The target is a translation initiation factor from the intestinal parasite Giardia intestinalis, and the sequence used here may cover just one domain of it.

Target sequence: MNAMSAADAGTSYKCPYRAIHIHIVKKGKKYTTQVVNINQSYNFDKIVKAIKRDLCCSAYVFDETDGTKSIHVRGNYYREIVEWLLRERIVKVKEQIKPHNAVQS

The starting design, a 76-residue minibinder: MQEYRFRNFIFRFYIEDGDGRLTIRDRRGTRRHVIDAQRRDYSYVLDDFEDEPADFRRVLRRVLRLLRRLIRREYQ

The predicted pose of the binder on its target:
């Protein structure tokens, strides 16, 4: 599809960085913000400690059955987490962020 | 590192890098909480589990008390 290439070349930003997925998951009356696909070379315990300190929230590292790690934050902290990830340079550009079910505002 | 089994859950608690660690393993994976060793007590962690059954929360409360004792012994 050459039309897509022309549009991308002149006027669209195509993010060269890995996608970071943020899921807002509702369990009963409560929400969990799940941050997936962070570079696995990071120390996730230090990240969670810093998130808890900086955002005054509850969070934990989740080890998936396949061995990959994600960050789970209790509540809907989508906006705060995006800003935090950018400030700490764990995410380089906002276009890396792929929201899922982020309907709560 | 100490371990406590309850139903399909495995609780592990220990000290690492100056802070407490609490892991809870189930069929989906493992949740790992980093607990600030300087906190007076760790009951605030129970707020993350308010939707769990009372027997689960009772076990978790016991585990958190044991972790606090472990941390106090290490840093007293």
């Amino acid at each position: 599809m050459n039309a897509m290439s022309a549009a991308d070349a002149g006027t669209s930003y195509k993010c060269p960085y890995r996608a970071i997925h943020i899921h807002i998951v509702k369990k009963g009356k409560k929400y969990t913000t799940q941050v997936v696909n962070i570079n696995q070379s990071y120390n996730f315990d230090k990240i969670v400690k810093a998130i808890k300190r900086d955002l005054c929230c509850s969070a934990y590292v989740f080890d998936e059955t396949d061995g990959t790690k994600s960050i789970h934050v209790r509540g809907n902290y989508y906006r705060e987490i995006v800003e935090w990830l950018l400030r700490e340079r764990i995410v380089k550009v906002k276009e890396q962020i792929k929201p899922h079910n982020a309907v709560q505002s | 590192m100490q371990e406590y089994r309850f139903r399909n859950f495995i609780f592990r608690f220990y000290i690492e890098d100056g802070d407490g660690r609490l892991t809870i393993r189930d069929r989906r994976g493992t949740r790992r909480h980093v607990i600030d060793a300087q906190r007076r007590d760790y009951s605030y962690v129970l707020d993350d589990f308010e939707d769990e059954p009372a027997d689960f929360r009772r076990v978790l409360r016991r585990v958190l008390r044991l972790l606090r004792r472990l941390i106090r012994r290490e840093y007293q």

The site combines a target helix, carrying Asp45, Val48, Lys49 and Lys52, with a strand running from Ser58 to Glu64. The target's Lys27, Lys30 and Arg74 add positive charge from other strands.

Each round mutates the running best and ranks the variant against it. All structures and changes in binding are computed, and none has been checked by measurement.

Round 1: Can the Asp19→Glu variant out-bind the starting design?

Prediction: No, it falls short. Asp19, on the binder's third strand, forms a salt bridge with target Lys49. Glutamate keeps the charge but adds a carbon, so reach may matter here. The variant has no reliable modelled pose to confirm that.

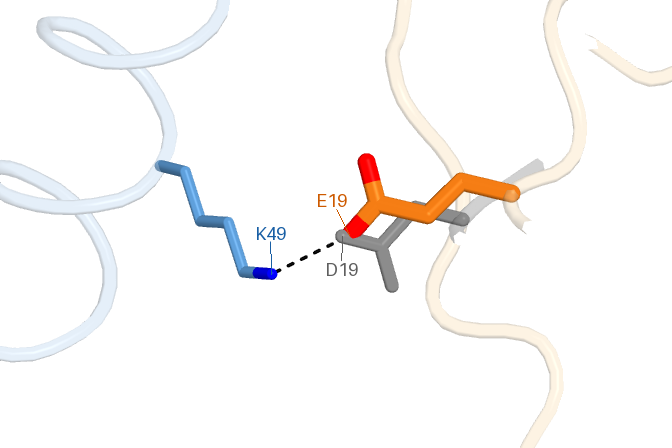
Asp19→Glu beside target Lys49, with the old side chain in gray, the new one in orange and the target in blue. Each close-up shows one of several predicted models, with close polar atoms joined by dashes; the text counts only contacts that most of the models share.

Round 2: Is binding lower or higher after Arg31→Ile?

Prediction: Lower. Arg31, on the binder's fourth strand, lies against target Tyr60 and Phe62. A short, branched isoleucine probably covers those rings less well than a long, flexible arginine, though its placement is uncertain.

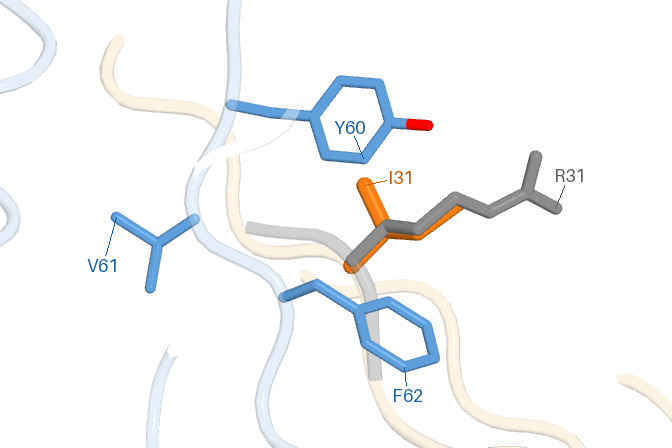
Arg31→Ile with target Tyr60, Val61 and Phe62.

Round 3: Is the Gly29→Ser variant a stronger or weaker binder than the running best?

Prediction: Much weaker. Gly29, also on the fourth strand, only grazes target Phe62, Asp63 and Thr65, so its contacts explain little. The position may need glycine's small size or backbone freedom.

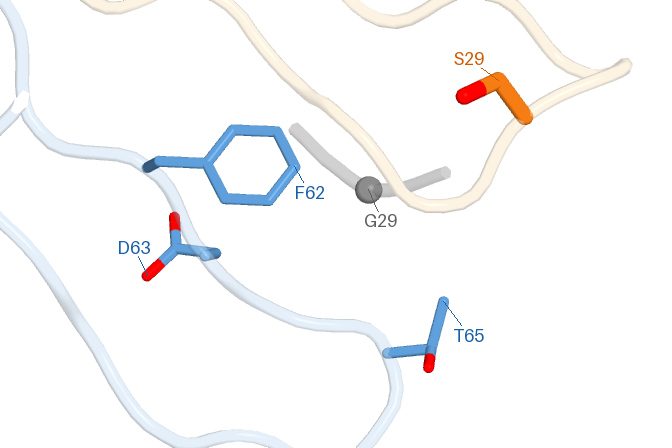
Gly29→Ser, laid onto the earlier design's pose, near target Phe62, Asp63 and Thr65.

Round 4: Is Arg32→Glu favourable or unfavourable for binding?

Prediction: Strongly unfavourable. Binder Arg32 forms salt bridges with target Asp45 and Asp63, and it rests against target Val61 while their backbones hydrogen-bond. Glutamate would put a negative charge between two acids, likely turning attraction into repulsion.

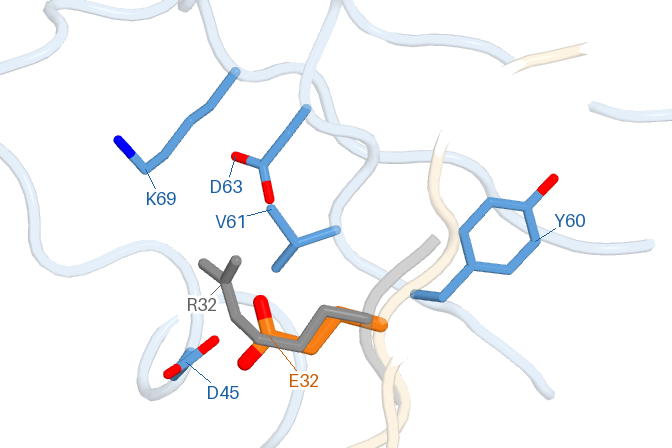
Arg32→Glu, laid onto the earlier design's pose, with target Asp45, Tyr60, Val61, Asp63 and Lys69.

Round 5: Would you expect Arg21→Glu and Arg28→Val together to help the binder engage?

Prediction: No, they should hinder it badly. Arg21, on the binder's third strand, pairs with target Asp45, while Arg28, in a binder loop, sits near the like charge of target Lys27. Reversing the first charge plausibly costs more than removing the second gains, but neither mutation is tested alone.

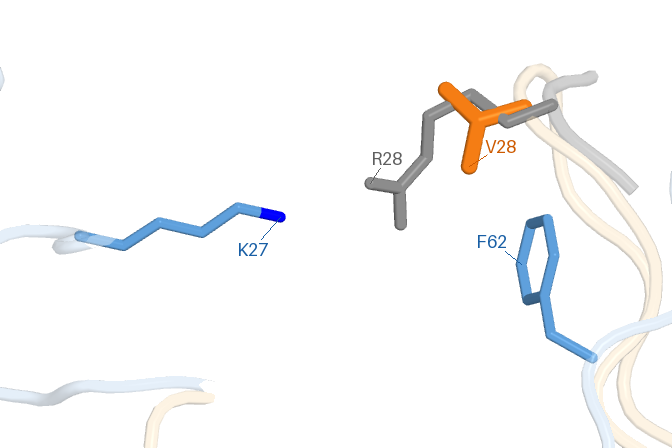
Arg28→Val with target Lys27 and Phe62.

Round 6: Would the Arg31→Tyr variant be preferred over the running best?

Prediction: No, the running best binds far better. A ring might seem a natural partner for target Tyr60 and Phe62, yet the variant finds no convincing pose. With isoleucine also losing, this spot appears to favour arginine's flexible reach or its charge.

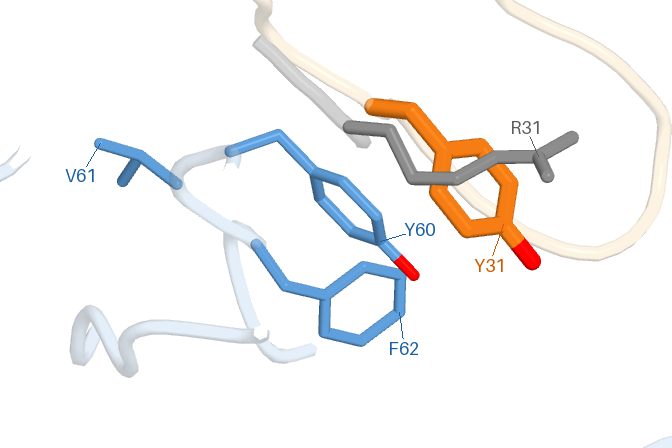
Arg31→Tyr with target Tyr60, Val61 and Phe62.

Round 7: Can the Arg32→Leu variant out-bind the running best?

Prediction: No, it falls far short. Leucine could in principle pack against target Val61, but it cannot form salt bridges with target Asp45 and Asp63. Since a neutral residue also loses, the positive charge itself seems to matter.

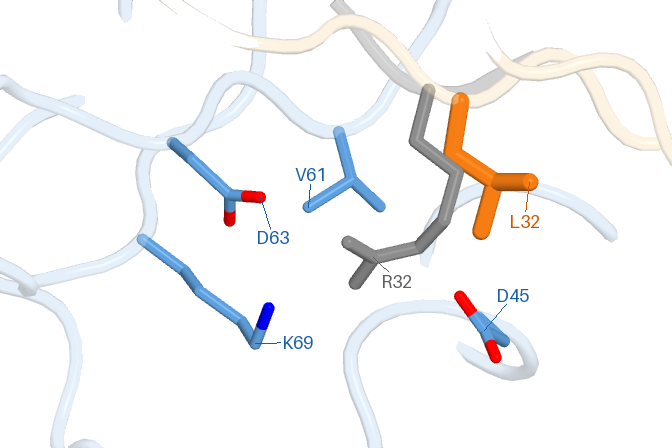
Arg32→Leu with target Asp45, Val61, Asp63 and Lys69.

Round 8: Is binding lower or higher after Tyr75→Phe?

Prediction: Much higher, and this becomes the running best. Position 75, on the binder's second helix, makes no lasting target contact with or without its hydroxyl. Elsewhere, binder Val34 gains packing against target Val48. The fold may settle differently, but the contacts do not explain so large a gain.

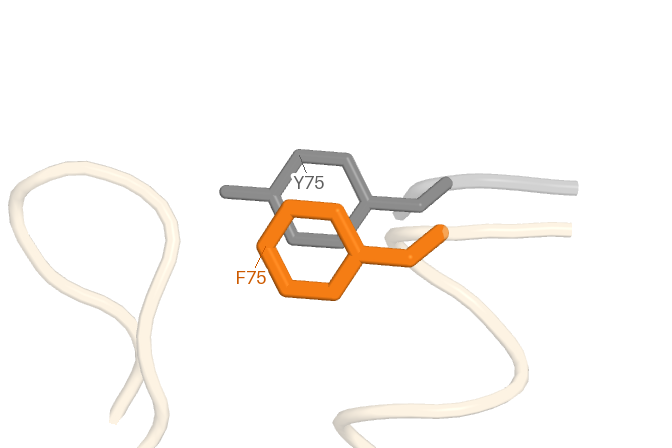
Tyr75→Phe, with no target residue close enough to draw.

Round 9: Does Arg32→Tyr make a stronger or weaker binder?

Prediction: Much weaker. Tyrosine offers bulk and a hydroxyl but no positive charge for target Asp45 and Asp63. The variant cannot be placed reliably, though lost salt bridges would account for all three replacements of binder Arg32.

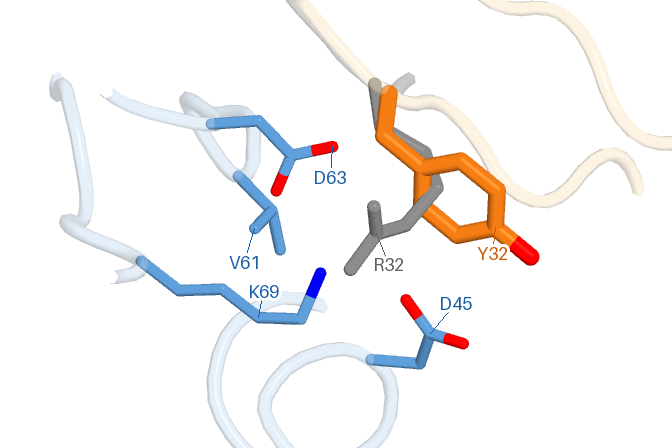
Arg32→Tyr with target Asp45, Val61, Asp63 and Lys69.

Round 10: Is His33→Asn favourable or unfavourable?

Prediction: Strongly unfavourable. His33, on the binder's fourth strand, leans on target Tyr60. Asparagine stays polar but gives up the ring, which probably supplies the packing surface.

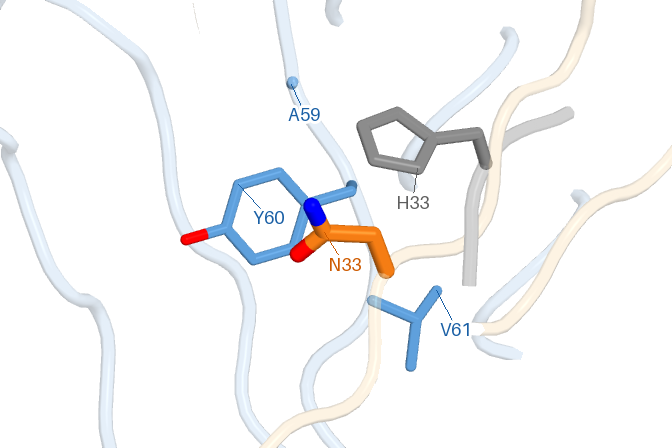
His33→Asn, laid onto the earlier design's pose, with target Ala59, Tyr60 and Val61.

Round 11: Would you expect Val34→Ile, Tyr44→Trp and Asp47→Glu together to help?

Prediction: Yes, they should, and all three join the running best. On the fourth strand, Ile34 keeps valine's packing against target Asp45 and its backbone hydrogen bond to target Lys52, but loses touch with target Val48.

On the binder's first helix, Tyr44 hydrogen-bonds to target Lys52 and touches Ser58, whereas the larger Trp44 spreads over target Lys52, Cys56, Cys57 and Ser58. Binder Asp47 skims target Lys30 and Arg74, and Glu47 skims only the lysine. No single mutation can take the credit.

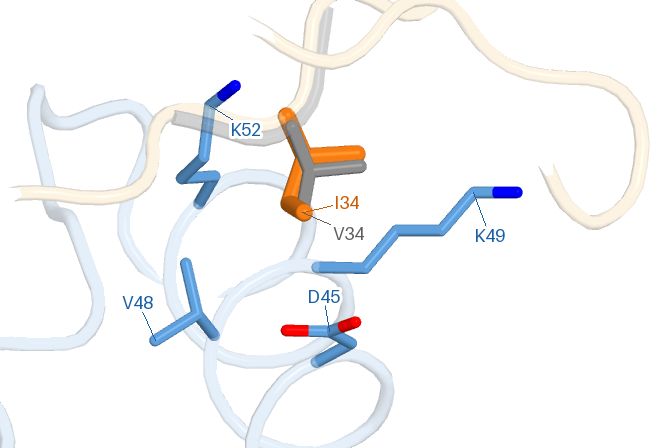
Val34→Ile with target Asp45, Val48, Lys49 and Lys52.

Round 12: Would the Thr30→Phe variant be preferred over the running best?

Prediction: No, the running best binds far better. Both residues hydrogen-bond from the fourth strand to target Asp63, backbone to backbone, and phenylalanine also packs against it. A bulky, oily ring may keep water from that acid, but the contacts alone do not explain the drop.

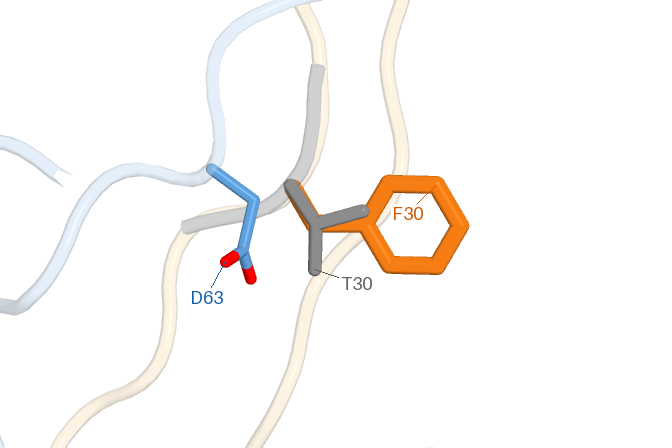
Thr30→Phe beside target Asp63.

Round 13: Can the Arg39→Glu variant out-bind the running best?

Prediction: No, it roughly ties and is not kept. Arg39, in a binder loop, has no stable target partner, while Glu39 forms a salt bridge with target Lys52. However, binder Asp41 loses its own bridge to that lysine, and binder Trp44 lets go of target Lys52 and Cys56 while reaching Ala59. The gains and losses seem to cancel.

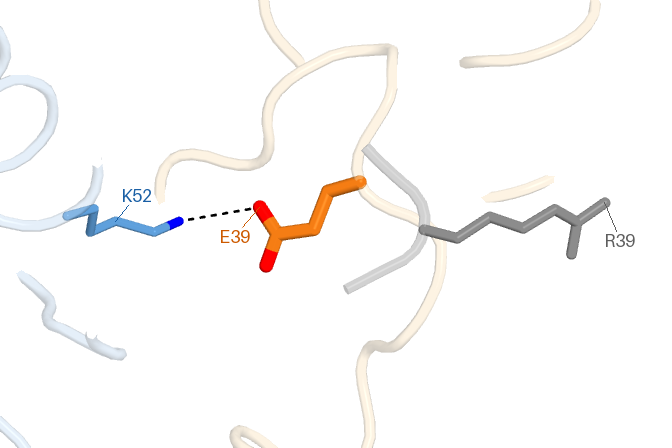
Arg39→Glu beside target Lys52.

Round 14: Is binding lower or higher after Thr30→Ala?

Prediction: Neither; it is essentially the same, so Thr30 stays. Alanine preserves the backbone hydrogen bond with target Asp63. This position appears to work through its backbone, tolerating a small side chain much better than a large ring.

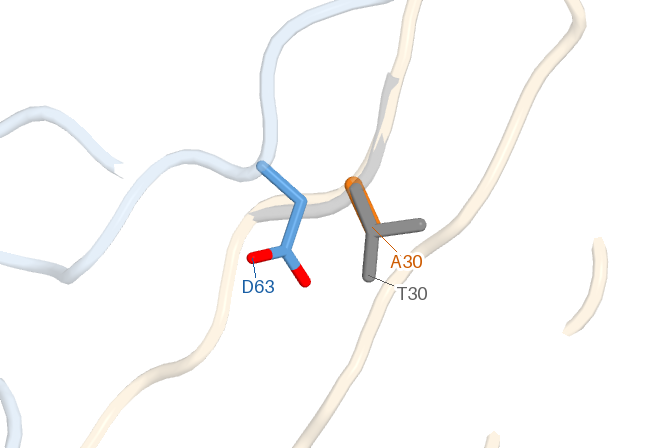
Thr30→Ala beside target Asp63.

Round 15: Is the Ile34→Glu variant stronger or weaker than the running best?

Prediction: Much weaker. Glutamate keeps the backbone hydrogen bond to target Lys52 and gains a salt bridge with target Lys49, but loses the packing against target Asp45. Binder Arg32 also ends up near the like charge of target Lys69. Nonpolar packing on this helix is probably worth more than the new charge pair.

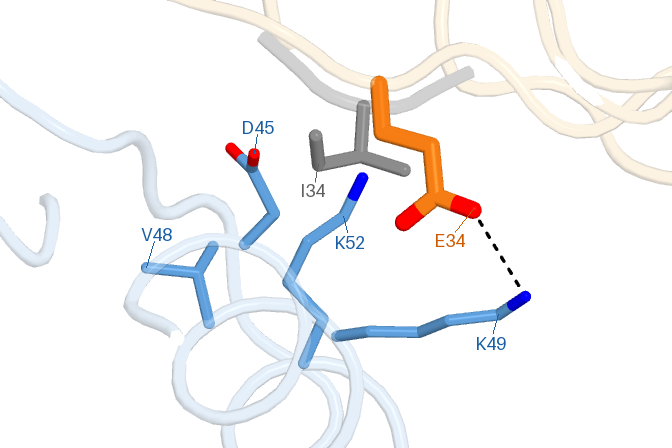
Ile34→Glu with target Asp45, Val48, Lys49 and Lys52.

Round 16: Are Arg39→Glu and Trp44→Tyr together favourable or unfavourable?

Prediction: Favourable, and both are kept. Glu39 again replaces binder Asp41 as the partner of target Lys52. The restored Tyr44 gives up tryptophan's contacts with target Lys52, Cys56 and Cys57, keeps Ser58 and reaches Arg74. Binder Ile34 also picks up target Val48. Since Arg39→Glu alone ties, tyrosine seems the better companion for Glu39, perhaps because it leaves room around the lysine.

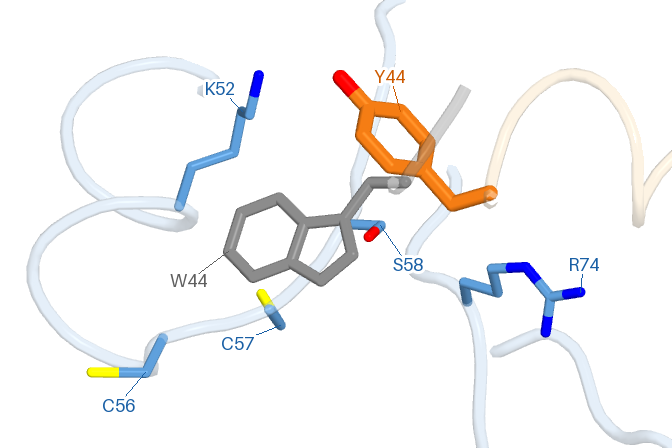
Trp44→Tyr with target Lys52, Cys56, Cys57, Ser58 and Arg74.

This variant is the overall best, predicted to bind far better than the start and with a confidently modelled interface. It carries Val34→Ile, Arg39→Glu, Asp47→Glu and Tyr75→Phe.

Final sequence: MQEYRFRNFIFRFYIEDGDGRLTIRDRRGTRRHIIDAQERDYSYVLEDFEDEPADFRRVLRRVLRLLRRLIRREFQ

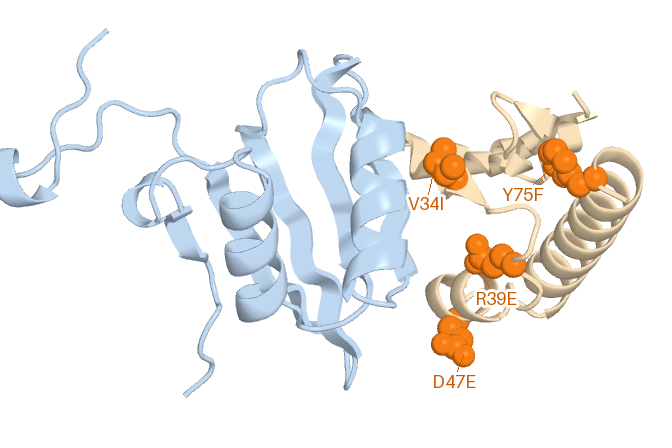
The final complex, with the target in pale blue, the binder in pale orange and side chains that differ from the start as orange spheres.

So what does this target want? The predictions favour a binder strand that pairs backbone to backbone with target Val61 and Asp63. Along that binder strand, they prefer glycine at 29, a small residue at 30, and Arg31 and His33 against the target's aromatic rings. Binder Arg32 bridges target Asp45 and Asp63, and a branched nonpolar residue at 34 meets the target helix.

Around this core, the best model matches charges. Binder Arg21 pairs with target Asp45, while binder Asp19 and Glu39 pair with target Lys49 and Lys52. Binder Glu47, Asp48, Glu50 and Asp51 face the target's Arg74, Lys30 and Lys27. The predictions also favour binder Tyr44 alongside Glu39, and Phe75 away from the interface.

They argue against replacing either arginine at binder positions 31 and 32, lengthening Asp19, enlarging Gly29, putting a bulky ring at 30, removing the ring at 33 or placing an acid at 34, even when the mutation brings a new contact.